Interviewer: The target is a DUF1659 domain-containing protein from Bacillota, with this sequence: MANSTLTDSSLRLEFGKGTEQGSEKQLITSKSFHNVKTTATSDQLYAIAQAVASLQKLPLLTIERKDSSKIVEA

The starting minibinder is: MSARDRRLARIARREMKKILRPMLKALRRAASSVKRVIRLVRKNKRRADRVVRRLAKRMSSAKAEDALADAIEDVNDRFIQSIFNAIGQ

Predicted starting complex, target first:
């Protein structure tokens, strides 16, 4: 039997740069934050991400959490 | 510390303070430890002071002021990173 243990979380915030001239493609810039506490809840992460977004000129489009897990034999 | 260094430090503290109020509001909603937040704020202030000294040492006054906003944005990003490292404790 194998168990999965969450070992790392990171957060990526994507901000809109508008569209390229003559294009419908949304241009994106991002800020990434690593070593996020694995016990942090989505509500906690959202509140902090909104505080970060409040200082940006560009609109916050996406908040993405990336998780890594280790799979080991139990 | 020269008058130039004091002016740069004043500007840096003003830019750094822009993140403090929204972040403190967010941290109250997240029920984070006040002591840890205060420690991280003090660490960020020390980091900003080091950036000011580095710029004043390596650049003319005009170049240092031009570079300061980007450098403090980087300092503040490291502060935000520290908050994400600590949230949930």
């Amino acid at each position: 039997m194998a168990n999965s243990t969450l070992t790392d979380s990171s957060l990526r915030l994507e901000f809109g740069k508008g569209t390229e001239q003559g294009s419908e493609k949304q241009l994106i810039t991002s800020k990434s934050f690593h070593n996020v506490k694995t016990t942090a809840t989505s509500d906690q992460l959202y509140a902090i991400a909104q505080a970060v977004a409040s200082l940006q000129k560009l609109p916050l489009l996406t908040i993405e959490r990336k998780d890594s897990s280790k799979i080991v034999e139990a | 510390m020269s008058a130039r260094d004091r002016r740069l430090a004043r500007i840096a503290r003003r830019e750094m303070k822009k993140i403090l109020r929204p972040m403190l509001k967010a941290l109250r909603r997240a029920a984070s430890s006040v002591k840890r937040v205060i420690r991280l704020v003090r660490k960020n202030k020390r980091r900003a002071d080091r950036v000011v000294r580095r710029l004043a040492k390596r650049m003319s006054s005009a170049k240092a002021e031009d570079a300061l906003a980007d450098a403090i944005e980087d300092v503040n990003d490291r502060f935000i990173q520290s908050i994400f490292n600590a949230i949930g404790q």

Designer: Every structure and binding outcome here is a computational prediction, and none is measured in an assay.

Interviewer: How does a candidate with the binder edits R6L and N44Y stack up against the starting design?

Designer: Ahead of it on predicted binding, so it becomes the template for further edits. Position 6 in helix 1 and position 44 in helix 2 both become more hydrophobic, but neither has a lasting contact with the target before or after. The contacts don't explain the gain.

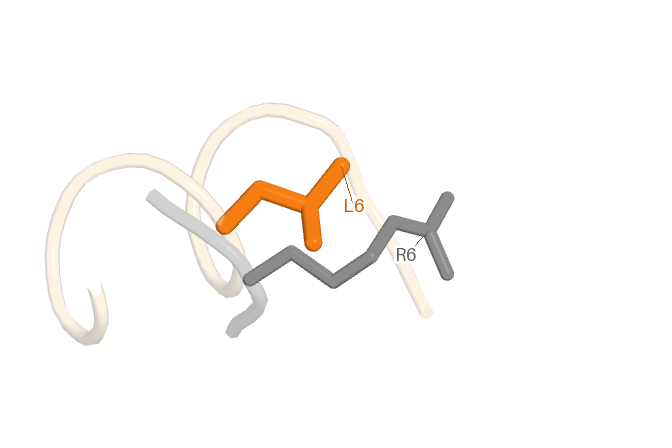
R6L, with no target residue near enough to draw; close-ups show old side chains in gray, new ones in orange and target residues in blue. In every panel, a dashed line is a polar contact in that particular model; the text counts only contacts that most of the models share.

Interviewer: Would K18T with G88S make it bind any differently?

Designer: Yes, more weakly in the prediction, so the template stays. In helix 1, K18 grazes the target's S54 and L55, while threonine grazes only L55. In the tail loop, serine settles against target K37, which glycine merely brushes. Losing glycine's flexibility may cost something, but either edit could be responsible.

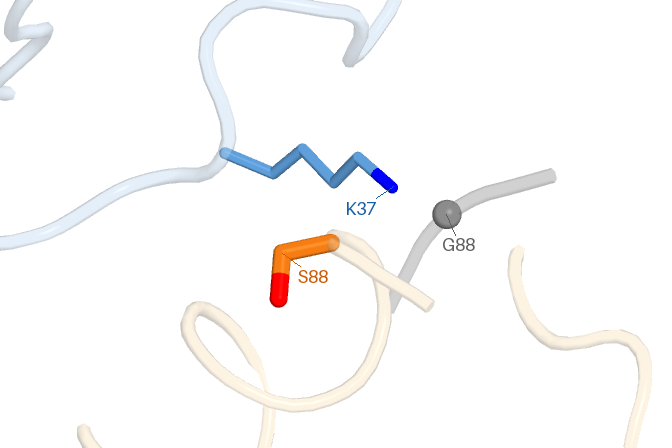
G88S beside the target's K37.

Interviewer: With R29M and Q81E, does the candidate hold onto the target as well as before?

Designer: No, it is predicted to hold on far less well, and it has no reliable placement. In the template, R29 in helix 1 only skims target A47, whereas Q81 in helix 3 lies against target F33 and H34 and hydrogen-bonds to the H34 backbone. Glutamate adds a charge and lacks glutamine's hydrogen-bond donor, a plausible cause, though it isn't isolated.

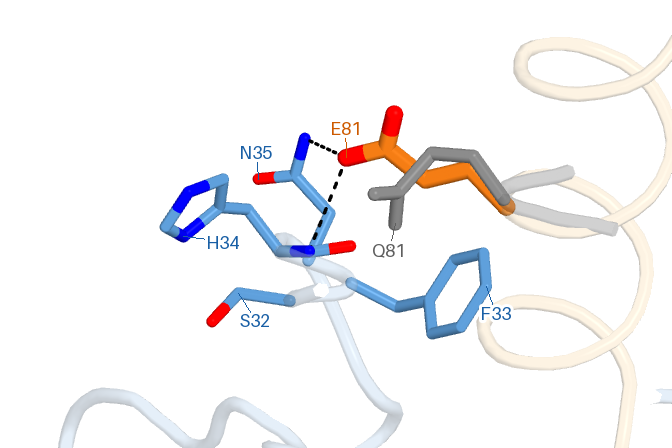
Q81E with the target's S32, F33, H34 and N35.

Interviewer: How would you describe the impact of Q81H and F84R?

Designer: Most likely negligible for predicted binding, so neither is kept. In helix 3, F84 nestles among the target's L11, F33, V36, L45 and I48. The candidate sits differently: arginine touches target F33 and hydrogen-bonds to the S32 backbone, while histidine loses the contacts of Q81. The new arrangement may compensate, so this doesn't show that arginine suits the hydrophobic pocket.

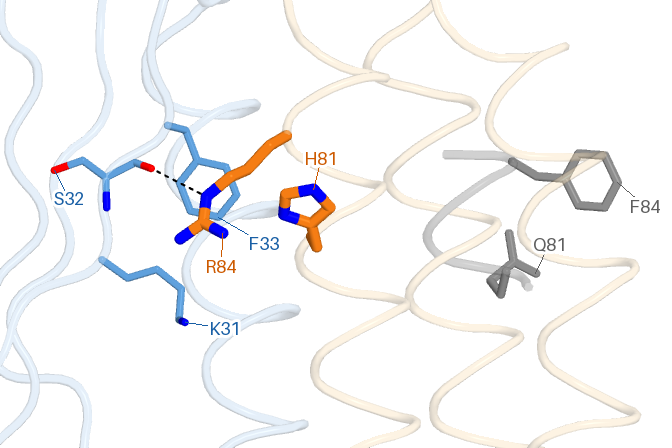
F84R and Q81H with the target's K31, S32 and F33.

Interviewer: For M23L with F84L, which way does binding move, if at all?

Designer: In neither direction, as computed, and the template stands. Leucine at 23, in helix 1, meets target I48 and A51 as methionine does. Leucine at 84 loses target L45 but keeps the rest of the pocket and the backbone hydrogen bond with K37. Other contacts come and go, and similar hydrophobic side chains seem adequate in this pose.

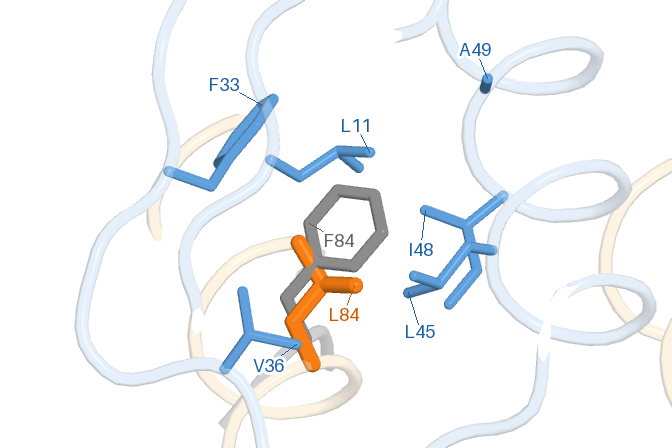
F84L among the target's L11, F33, V36, L45, I48 and A49.

Interviewer: How does E73D with I83H compare with the template?

Designer: Far behind on predicted binding, with no dependable pose. Both sit in helix 3, where E73 lightly touches target K31 and I83 rests on target I48. Aspartate shortens the reach toward the lysine, and histidine brings a polar ring to a hydrophobic contact. Either might hurt, and both are dropped.

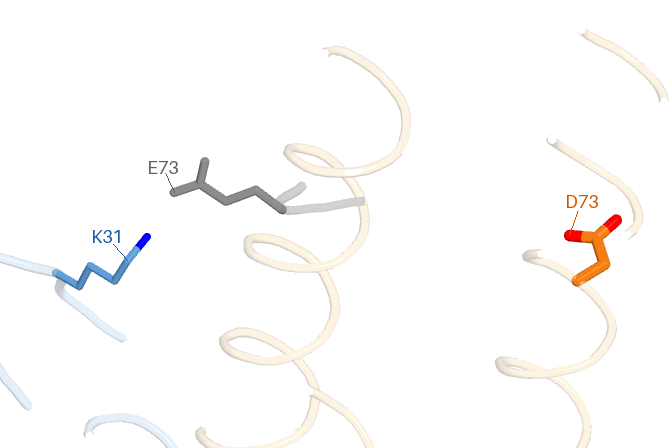
E73D near the target's K31.

Interviewer: Would V41I and V75I change how it binds?

Designer: Yes, it is expected to bind more strongly, and this becomes the template. Neither position 41 in helix 2 nor 75 in helix 3 steadily contacts the target, with either side chain. The extra methyl groups might improve the binder's own packing, but the interface offers no explanation.

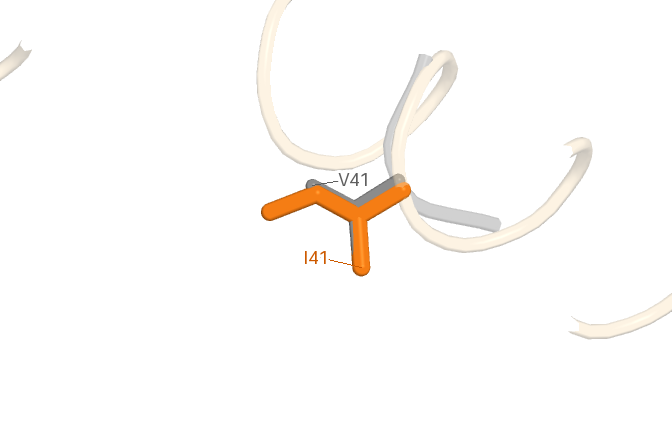
V41I, with no target residue close enough to show.

Interviewer: Does a candidate with A48S and R58K keep its hold?

Designer: No, its modelled hold is weaker, so the edits are left behind. Both binder positions are in helix 2 and have no steady target contact before or after. Binder E73 even gains a salt bridge with target K31, so the contacts don't account for the loss.

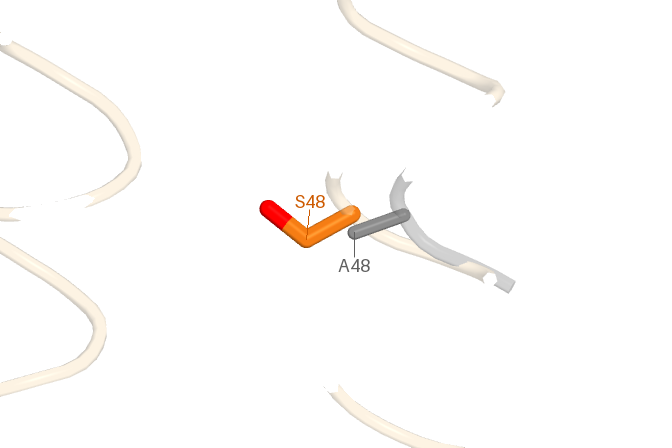
The binder's A48S, with no target residue within drawing range.

Interviewer: What impact do M23L and F84L have on the current template?

Designer: Probably a negligible one, by the prediction, and they aren't adopted. Again L23 keeps target I48 and A51, and L84 stays in the pocket without reaching target L45. Elsewhere, a hydrogen bond to target Q44 passes from the binder's A30 backbone to its S32, among other exchanges that appear to balance out.

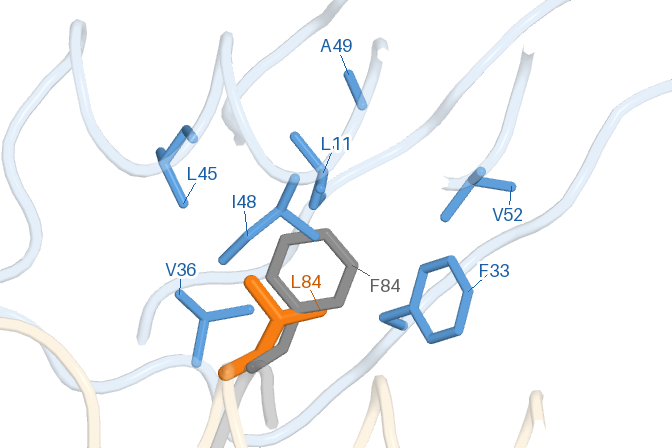
F84L with the target's L11, F33, V36, L45, I48, A49 and V52.

Interviewer: What is the direction of any change with F84Y and N85L?

Designer: Steeply downward for predicted binding, so the template is unchanged. The pose differs, with tyrosine retaining only target F33. Next to it in helix 3, leucine loses the faint contacts N85 has with target H34 through K37. A hydroxyl may be hard to bury in that pocket, though N85L could contribute too.

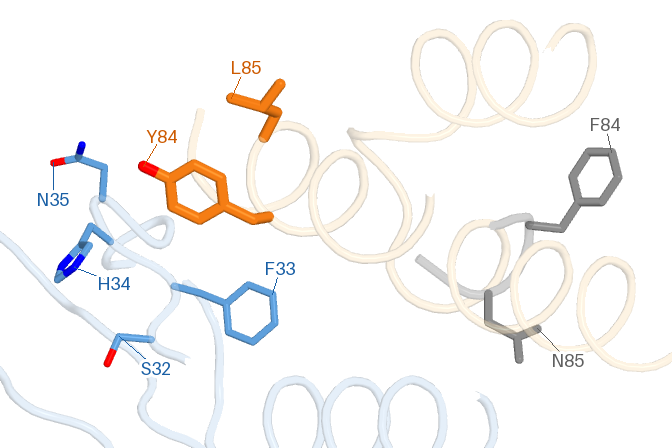
F84Y and N85L with the target's S32, F33, H34 and N35.

Interviewer: Where does I19V with G88S stand against the template?

Designer: Far behind in computed binding, and it is set aside. Valine in helix 1 still touches target L55. Serine meets target K37 and makes a backbone hydrogen bond to Q44, and binder Q89 gains target T41. These contacts don't explain the drop, and added contacts evidently needn't mean improvement.

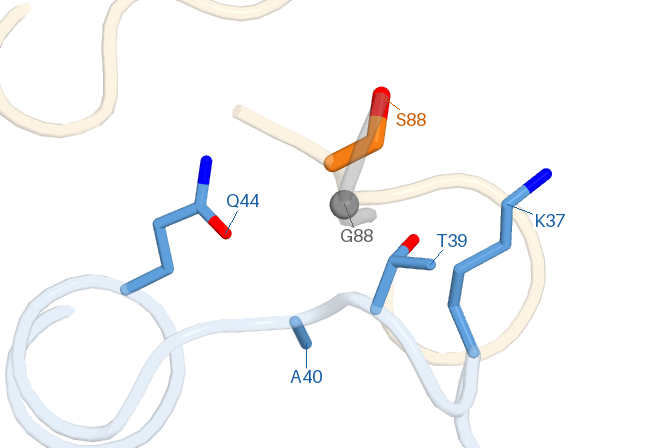
G88S with the target's K37, T39, A40 and Q44.

Interviewer: Would I19V paired with Q81M bind any differently from the template?

Designer: Yes, far more weakly as modelled, with no trustworthy placement, so neither stays. Methionine cannot replace glutamine's hydrogen bond to the target's H34 backbone. But the Q81H candidate loses that bond and stays level in another pose, and both I19V candidates fare badly, so shortening the side chain beside target L55 may matter too.

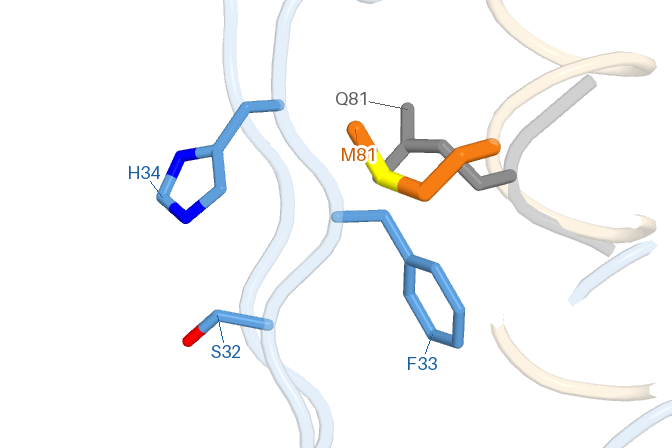
Q81M beside the target's S32, F33 and H34.

Interviewer: With M23G alone, does the binder hold on as well as before?

Designer: Yes, and far better in the prediction, making this the template. Methionine rests on target I48 and A51, while glycine has no lasting contact, and the binder shifts. In helix 1, I19, P22 and A26 let go of target L55, A51 and A47, respectively. In helix 2, V34 reaches target Q44 and I48, and V37 also reaches I48. Removing methionine's bulk apparently lets helix 2 take over this largely hydrophobic face of the target's helix.

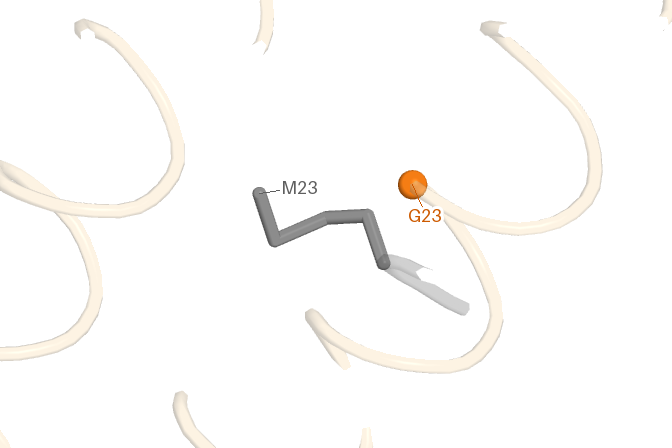
M23G, with no target residue near enough to appear.

Interviewer: How would you describe the impact of F84L by itself now?

Designer: Strongly negative for predicted binding, so F84 stays. In the shifted pose, its ring touches target L11, F33, L45, I48, A49 and V52. Leucine meets L11, F33 and V36 and has a backbone hydrogen bond with K37, but misses those target helix residues. Binder E73 also loses target Q56 and K57. Leucine is tolerated alongside M23L in the earlier pose, but this pose seems to need the larger ring.

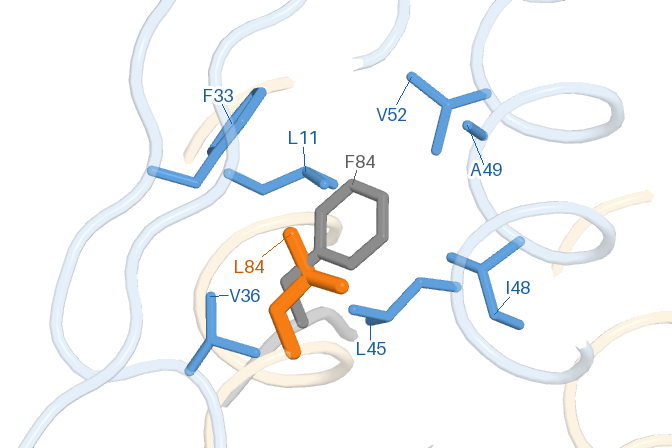
F84L amid the target's L11, F33, V36, L45, I48, A49 and V52.

Interviewer: Do A31S and N76A move binding in either direction?

Designer: No real change is predicted, and they aren't carried forward. Position 31 in helix 1 has no steady target contact either way. In helix 3, alanine at 76 rests on target L55, which asparagine only grazes, and binder I41 reaches L55 too. That extra hydrophobic contact brings the pair no evident advantage.

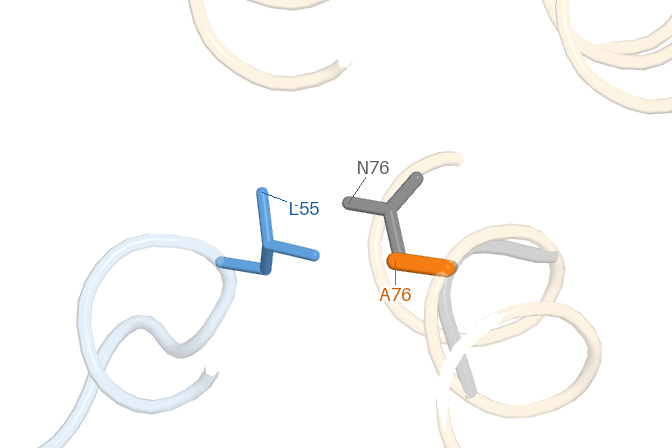
N76A next to the target's L55.

Interviewer: How does F84I with N85F stack up?

Designer: Far behind the template in modelled binding, so it is discarded. Isoleucine keeps only target F33 from the pocket, and phenylalanine at 85 loses asparagine's hydrogen bonds to the backbone of target H34 and N35. Helix 2 also gives up contacts with target I48, A51 and V52. An underfilled pocket and the lost hydrogen bonds could both contribute.

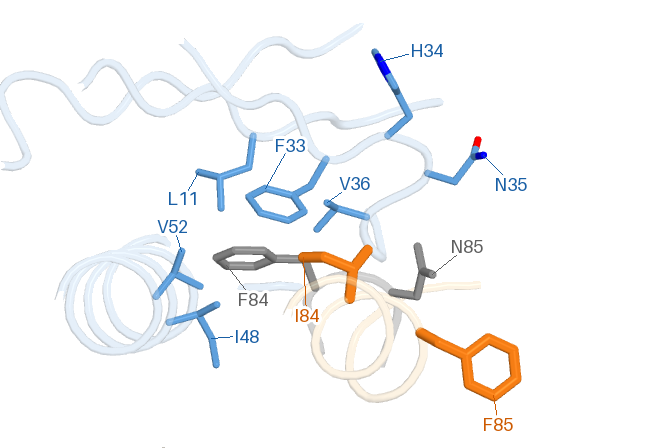
F84I and N85F with the target's L11, F33, H34, N35, V36, I48 and V52.

Interviewer: Would I41W and D70Q make any difference to binding?

Designer: Yes, it is computed to be far weaker, with no convincing pose, and the template remains. Since the shift, binder I41 fits against target I48, A51 and V52, where tryptophan may be too bulky. D70 in helix 3 forms a salt bridge with target K57, which neutral glutamine cannot. The effects can't be separated.

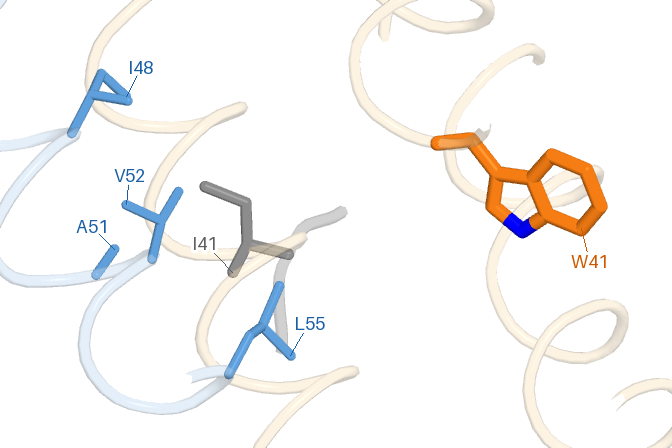
I41W with the target's I48, A51, V52 and L55.

Interviewer: Does the I80L candidate hold on as well as the template?

Designer: No, it is expected to hold on less well, so I80 stays. In helix 3, isoleucine touches target F33, V52 and L55, and leucine loses L55. Binder E73 also loses target Q56 and K57, and D77 its hydrogen bond to Q56. The two side chains are the same size, so branching probably matters here.

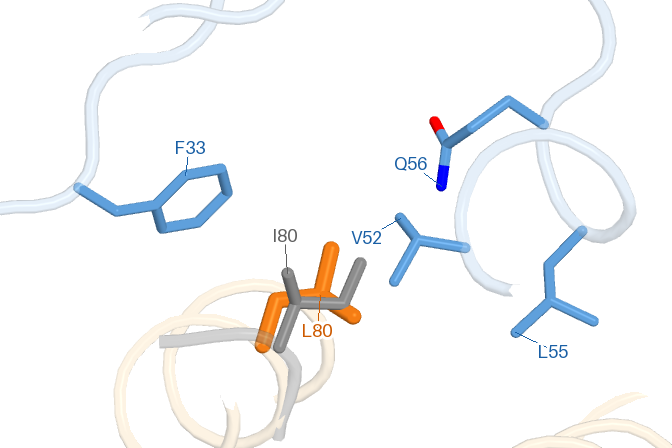
I80L with the target's F33, V52, L55 and Q56.

Interviewer: Which design comes out best overall?

Designer: The one carrying R6L, M23G, V41I, N44Y and V75I, predicted to bind far better than the start, with a confidently modelled interface. Its sequence is: MSARDLRLARIARREMKKILRPGLKALRRAASSVKRVIRLIRKYKRRADRVVRRLAKRMSSAKAEDALADAIEDINDRFIQSIFNAIGQ

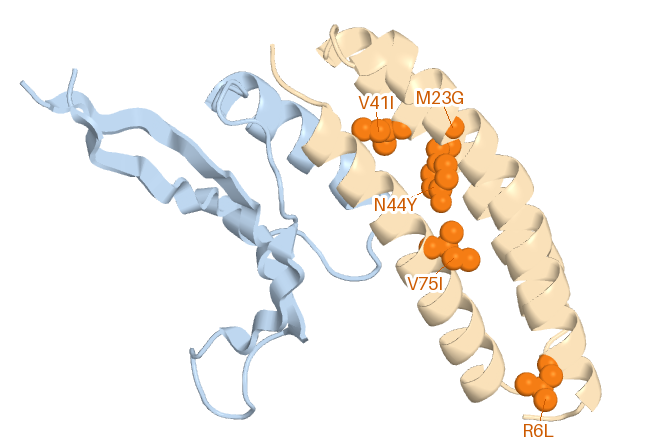
The final complex, with the target pale blue, the binder pale orange and side chains that differ from the start as orange spheres.

Interviewer: What does this target want from a binder?

Designer: The predictions favor a closely fitted hydrophobic center. On binder helix 3, that means phenylalanine at 84, between the target's strand residues L11 and F33 and its helix, and isoleucine at 80, against target F33, V52 and L55. Nearby, binder I87 covers target Q44 and I48.

They also favor glycine at 23, which appears to let helix 2 lay the modest aliphatic side chains of V34, V37, I38 and I41 along the target's helix. Binder Y44 and K45 then reach target L55.

At the rim, the favored design offers acids to the target's lysines: D70 to K57, and E73 and D77 to K31. Its amides, Q81 and N85, hydrogen-bond to the target backbone around H34. Support for these is less direct, since none is edited alone.

In this pose, the predictions argue against leucine at 80 or 84. More tentatively, from paired edits, they discourage great bulk at 41 and removing the rim's charges or amides, as well as histidine at 83 and serine at 88 in the earlier pose. An edit tolerated in one pose needs checking again once the binder shifts.